Substitutions in a nanobody against a bacterial four helix bundle protein

A phenylalanine sits in the middle of this site, with aliphatic side chains around it and several lysines toward the rim. It belongs to our target, a four helix bundle protein from Bacteria candidate phyla. The binder is a nanobody. Every structure here is a computer model, and every outcome is predicted by evaluating such models rather than measured.

Target sequence: MTTSNPLPEKALRFSIHAVQVCQKMIKQREYVLSKQLLKSATSIGANIEEAKYAQSKRDFLSKMNIALKEASETQYWIKVIRASGYGSDEVWNPLATEAHELTALLVAITKTLKRKLQLENDDHC

Starting nanobody: QVQLVESGGGSVQAGGSLRLSCVASGDTDSLDSMGWFRQAPGKEREGVAALLVPAGMTYYADSVKGRFTVSLDNAKNTVYLQMNSLKPEDTALYYCAASSTYIRDPLLAGNYDYWGQGTQVTVSA

This is the structural model for those sequences.
Amino acid sequence: MTTSNPLPEKALRFSIHAVQVCQKMIKQREYVLSKQLLKSATSIGANIEEAKYAQSKRDFLSKMNIALKEASETQYWIKVIRASGYGSDEVWNPLATEAHELTALLVAITKTLKRKLQLENDDHC
Amino acid sequence: QVQLVESGGGSVQAGGSLRLSCVASGDTDSLDSMGWFRQAPGKEREGVAALLVPAGMTYYADSVKGRFTVSLDNAKNTVYLQMNSLKPEDTALYYCAASSTYIRDPLLAGNYDYWGQGTQVTVSA
């Protein structure tokens, strides 16, 4: 059995989950922090999707770095919202865990891409 | 130097399923993409499905979308093609291909450097 867990599928599932959580916040009339979380959380997958049309490995890495920055911002908003008393650990723990895992995956992918790009530069020395 | 070995071909009735495997060996760390191509008698080789390494972005020909799934097991250096809802039109010699350079259009055969010997898939009405 393959154990591959492709980045685009993981990012899509996270985006869908973030939408569901943000909808609950909106029903409780929290519109400001929910908007910030929704924007950063769904931007992770959006930048990954844009990378499908990257013109080069450097362009692909650039899109992955943007997605990584959005993942970091998403983790920040989750921390702010939890500290502000919205929702319970039952709501936030799964989403926070997914955000951390997605961040770790993006870190690993960007490190691999950077290493490959440096090897190509060294070969042209 | 990369070697690719396909397996899993065979004969099935229309509506059936097959799973193709392609094991990569040699300098596999240098690979940026892997894909599946097919060639029916009297036709040009055409792209079926491909993915980028390491992020796992996938690309599919319109004729196979929703029926075929490409995946990668990094630990085994093996790419798979799960073929469901097979049609007689899918009858072809299926090739695994790989490239150590970035490919803008992963479904174009001319962009790939390494090729397997092919595995026959025959779908009867």

Numbering runs sequentially along each chain and follows no antibody scheme. At the start, the binder's CDR2 lies across target F60 and its neighbours, CDR1 reaches target K57 and K116, and CDR3 meets the target loop from A54 to S56. Each trial modifies the incumbent, the best design so far, and is compared with it. Substitutions carry forward only when the variant becomes the incumbent.

Trial 1, A55->L + Y59->V, underperforms the starting design in silico by a wide margin. In CDR2, A55 rests against target F60 and I109 and shares a backbone hydrogen bond with target L7, while Y59 lies along target K52 and hydrogen bonds to its backbone. The variant cannot be placed reliably. Leucine may crowd the first spot, and valine has no hydroxyl for the second, but the two effects cannot be separated.

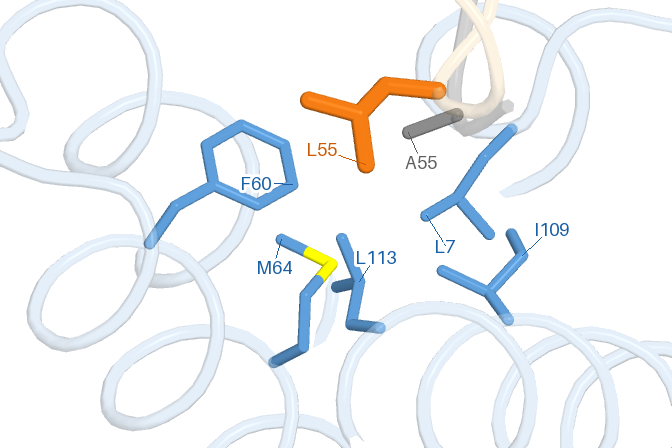
A55->L laid onto the earlier pose, with the old side chain gray, the new one orange, and target L7, F60, M64, I109 and L113 blue. The close-ups each come from a single predicted structure, whose polar contacts are dashed; the discussion ignores those that don't recur across predictions.

Trial 2, L52->M + A55->V, comes out about level with the incumbent, which stays. Binder L52 in CDR2 only grazes target F60, whereas the longer methionine settles against it. Binder V55 keeps the backbone bond and touches target L7 and F60, though no longer I109. Position 55 seems to have room for valine, at least in this pairing.

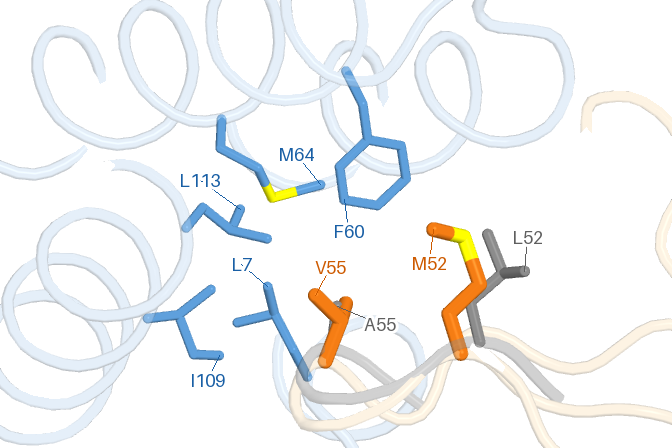
L52->M + A55->V beside target L7, F60, M64 and I109.

In trial 3, D32->K underperforms heavily. Binder D32, in CDR1, forms salt bridges with target K57 and K116, although the like-charged target E120 is also near. With lysine the pose becomes uncertain. The likely reason is that a positive charge between two target lysines turns attraction into repulsion, which E120 does not offset.

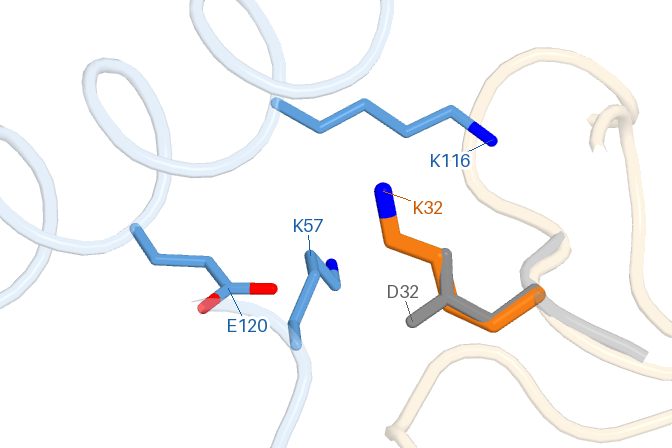
D32->K laid onto the earlier pose, with target K57, K116 and E120.

Trial 4, P54->S + G56->I, underperforms. In CDR2, P54 leans on target T112, and G56 just brushes target P6 and P8. There is no dependable model of the new contacts. Serine gives up proline's nonpolar ring and rigidity, and isoleucine restricts a backbone that glycine leaves free, so either could unsettle the loop.

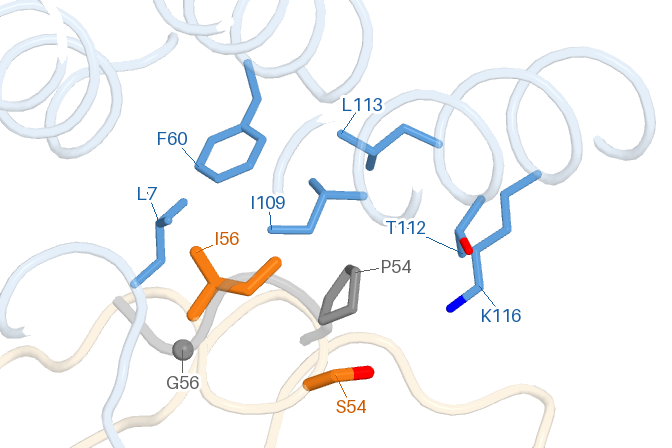
P54->S + G56->I near target L7, F60, I109 and T112.

Trial 5 combines P54->S + A55->V and also underperforms in silico. The pose is too uncertain to show whether the contacts with target T112, L7, F60 and I109 survive. Because the valine is tolerated in trial 2 and the serine recurs from trial 4, suspicion falls on a small polar residue at binder position 54, though serine is not tested alone.

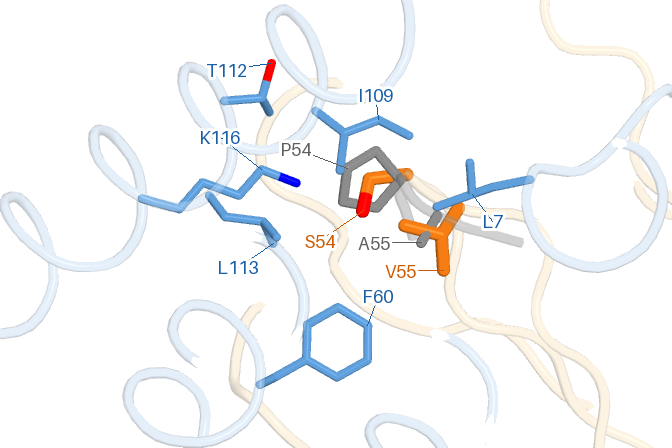
P54->S + A55->V with target L7, F60, I109 and T112.

Trial 6, P54->I, outperforms the starting design and becomes the incumbent. Where proline meets only target T112, binder I54 reaches target L113 as well. Elsewhere, binder L31 loses its backbone hydrogen bond to target K116, and binder A55 parts from target I109. The net gain belongs to this single substitution, and it suggests that this stretch of helix rewards a larger nonpolar side chain.

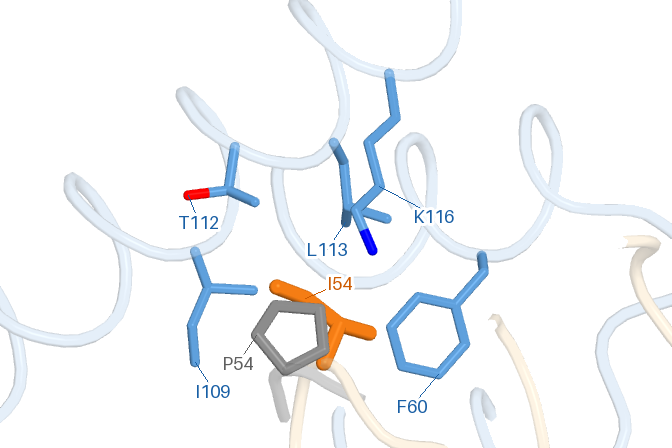
P54->I facing target I109, T112, L113 and K116.

With D32->A + A55->F, trial 7 underperforms the new incumbent severely. In that incumbent, binder D32 pairs with target K57 and binder A55 touches target F60. The variant has no trustworthy pose. Alanine cannot make the salt bridge, and a phenyl ring may not fit where a methyl group sits, so both substitutions are suspect.

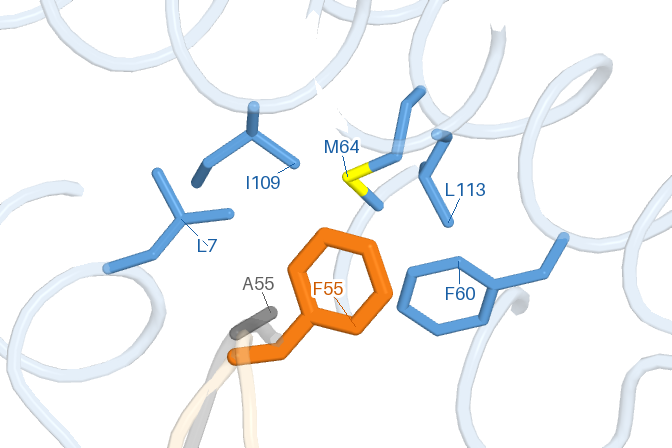
A55->F laid onto the earlier pose, among target L7, F60, M64, I109 and L113.

Trial 8, A55->Q + T58->E, underperforms by a large margin. Binder A55 faces target F60, and T58 in CDR2 has a backbone hydrogen bond with target K52. The new arrangement is unresolved. Glutamine would bring a long polar side chain into nonpolar surroundings. Glutamate might look like a partner for the lysine, but a backbone bond needs no charge and does need the loop to stay in place.

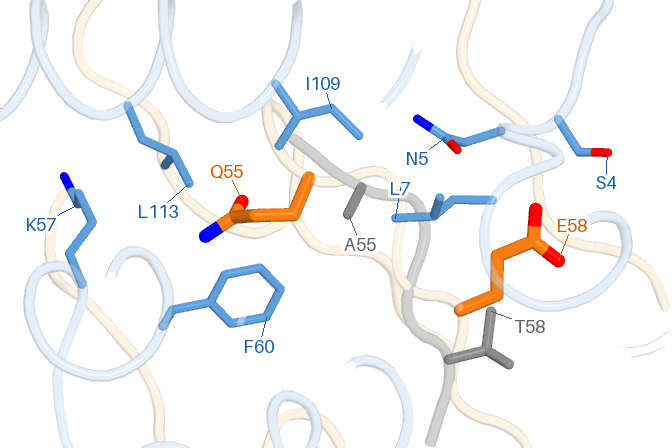
A55->Q + T58->E with target S4, N5, L7, K57 and F60.

In trial 9, A55->Y + Y102->L strongly underperforms in silico. Binder Y102, in CDR3, hydrogen bonds to the backbone of target A54 and lies against target S56 and K57. Leucine has neither the flat ring nor a polar group, while tyrosine at binder position 55 adds much bulk beside target F60. Without a reliable pose, both explanations remain inferences.

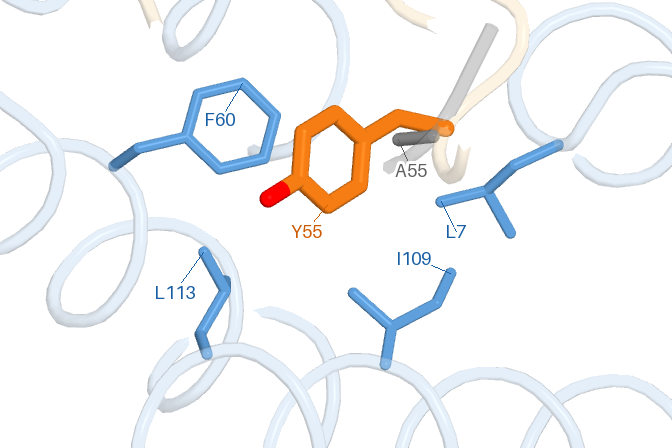
A55->Y near target L7, F60, I109 and L113.

Trial 10, D29->S + L51->P, underperforms sharply. Binder D29 in CDR1 hardly reaches target K116, binder L51 in CDR2 has no lasting target contact, and the variant's placement is uncertain. Contacts therefore do not explain the result. Proline, which lacks a backbone NH, may disturb the strand leading into the CDR2 loop.

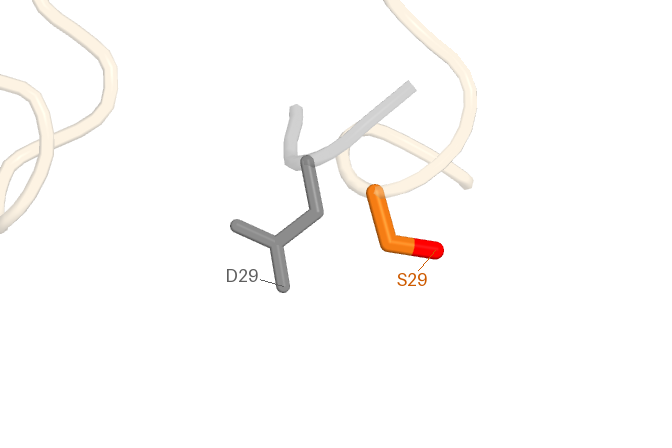
D29->S, with no target residue close enough to draw.

Trial 11 pairs L51->I + A55->Y and greatly underperforms. Binder position 51 is off the interface, and position 55 faces target F60. Again no convincing pose emerges. Since leucine to isoleucine is conservative, tyrosine is the likelier cause, consistent with the other large residues tried at position 55.

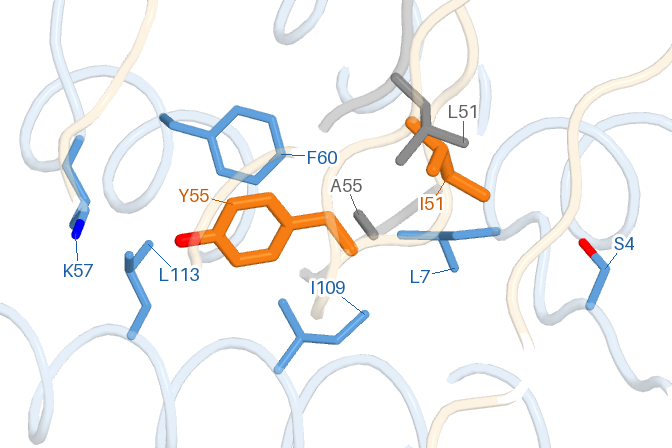
L51->I + A55->Y with target S4, L7, K57, F60 and I109.

Trial 12, Y102->W + R104->P, outperforms in silico, and both CDR3 substitutions join I54 in the incumbent. Binder W102 keeps the hydrogen bond to the backbone of target A54 and the contacts with S56 and K57, and its broader ring also lies against target A54 and F60. Binder P104 still touches target Q55 but gives up arginine's hydrogen bond to it. Binder Y59 also gains contact with target Y53. Wider aromatic coverage is a plausible cause, although proline may contribute by stiffening the loop.

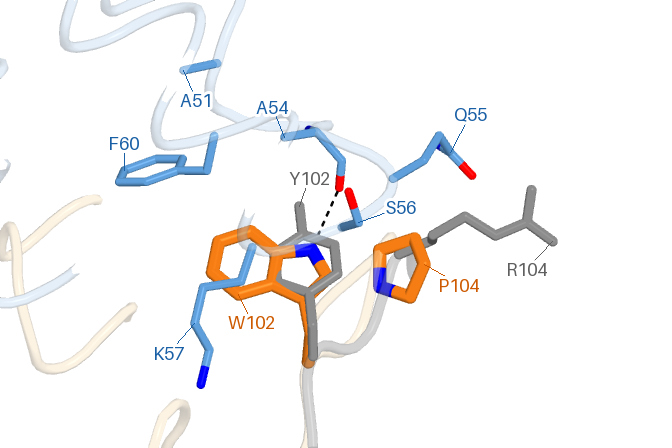
Y102->W + R104->P beside target A54, Q55, S56, K57 and F60.

In trial 13, P104->A roughly matches the incumbent, so proline stays. Alanine touches target Q55 just as proline does. Proline's ring thus seems to offer little advantage over a methyl group, which points toward tryptophan as the source of the previous gain without ruling out a benefit from removing arginine.

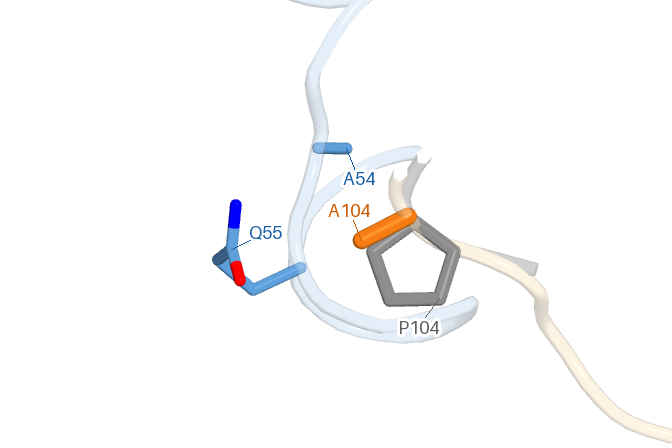
P104->A next to target A54 and Q55.

Trial 14, A55->G + W102->Y, underperforms. Binder A55 has a backbone bond with target L7 and touches F60, whereas glycine only skims target L7, P8 and I109. Binder Y102 holds the target loop but falls short of F60. Elsewhere, binder I54 gains target K116 and binder Y59 loses target Y53. Both substitutions withdraw contact from F60, which may account for the decline.

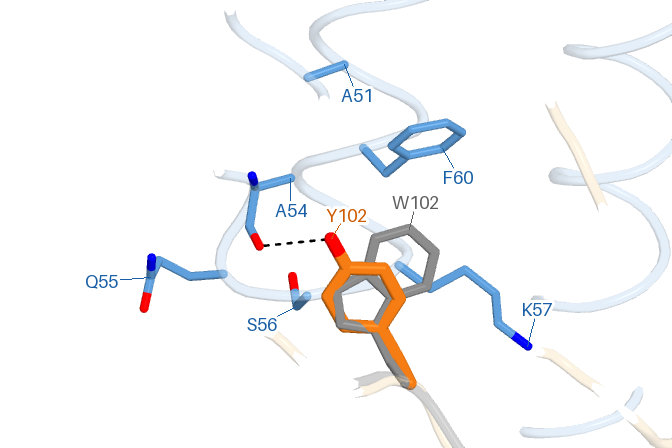
W102->Y with target A54, Q55, S56, K57 and F60.

With L52->I + M57->Y, trial 15 outperforms the incumbent and replaces it. Binder M57, in CDR2, lies among target P8, I48, K52 and F60. Tyrosine keeps these neighbours, adds target A51 and hydrogen bonds to the backbone of target I48. Meanwhile binder position 52, which by now rests on target F60, barely reaches it as isoleucine, and binder A55 loses that contact. The tyrosine, with a ring to fill the space and a hydroxyl to anchor it, is the likelier contributor, but it is not isolated.

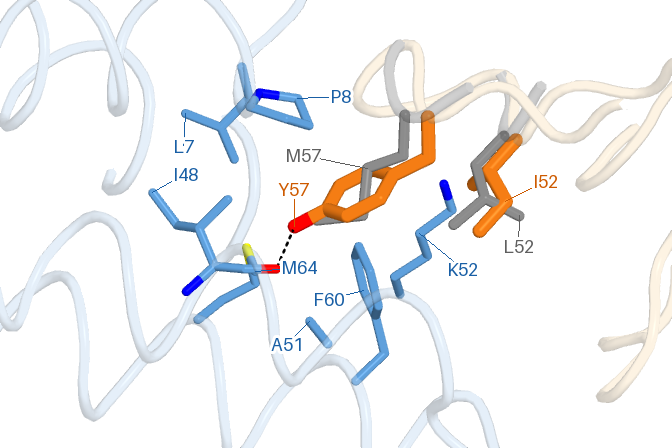
L52->I + M57->Y among target P8, I48, A51, K52 and F60.

Trial 16, Y59->E, underperforms drastically in silico. Binder Y59 lies along target K52 and bonds to its backbone. Glutamate scarcely meets that lysine, and the neighbouring binder T58 loses its backbone bond to it too. Opposite charges do not guarantee a salt bridge: this lysine appears to be held through its backbone and hydrocarbon stem, which suit tyrosine better.

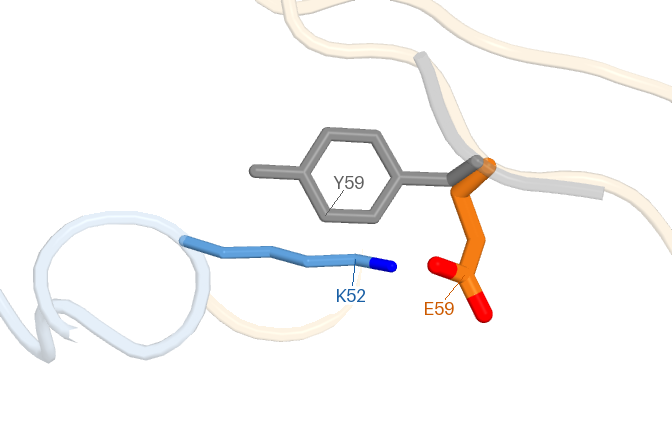
Y59->E beside target K52.

In trial 17, D32->A + L51->F underperforms. Alanine at binder position 32 loses the salt bridges with target K57 and K116 and finds no regular partner. Binder position 51 makes no sustained target contact as either residue. The lost charge pairing is the natural explanation and agrees with trial 3, though phenylalanine could also strain the nanobody itself.

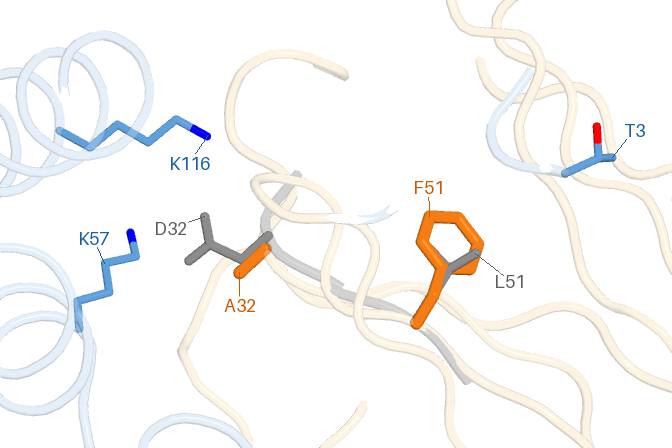
D32->A + L51->F with target T3, K57 and K116.

The best design overall is the incumbent from trial 15, carrying L52->I + P54->I + M57->Y + Y102->W + R104->P. It far outperforms the starting nanobody in silico, and its interface is predicted with moderate confidence.

Final nanobody: QVQLVESGGGSVQAGGSLRLSCVASGDTDSLDSMGWFRQAPGKEREGVAALIVIAGYTYYADSVKGRFTVSLDNAKNTVYLQMNSLKPEDTALYYCAASSTWIPDPLLAGNYDYWGQGTQVTVSA

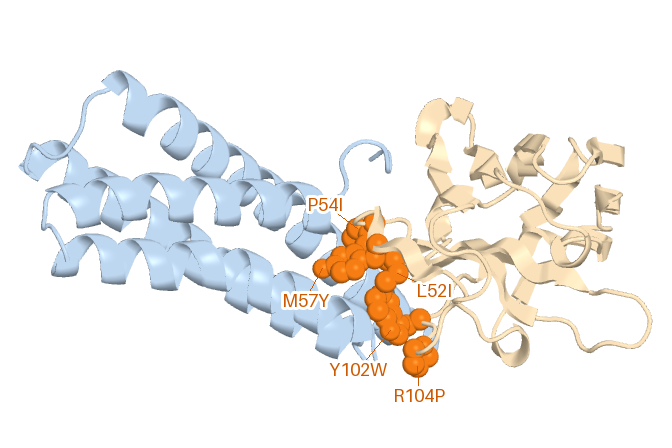
The whole final complex, with the target pale blue, the binder pale orange, and side chains that differ from the start as orange spheres.

Against this target, the predictions favor nonpolar coverage of F60 and its surroundings, secured by hydrogen bonds to the target backbone. At binder position 54 they favor an aliphatic side chain such as isoleucine, facing target I109, T112 and L113. They favor aromatic residues that can also donate a hydrogen bond: binder Y57 by target I48 and F60, Y59 along target K52, and W102 between the target loop and F60. The support for Y57 and W102 comes from paired substitutions. Binder position 32 does best with a negative charge between target K57 and K116, and position 55 with a small residue, alanine or perhaps valine, beside target L7. Positions 52 and 104 appear more permissive.

The predictions most directly disfavor lysine at binder position 32 and glutamate at 59. On the evidence of paired substitutions, they also argue against alanine at 32, proline at 51, serine at 54, and either glycine or a large side chain at 55.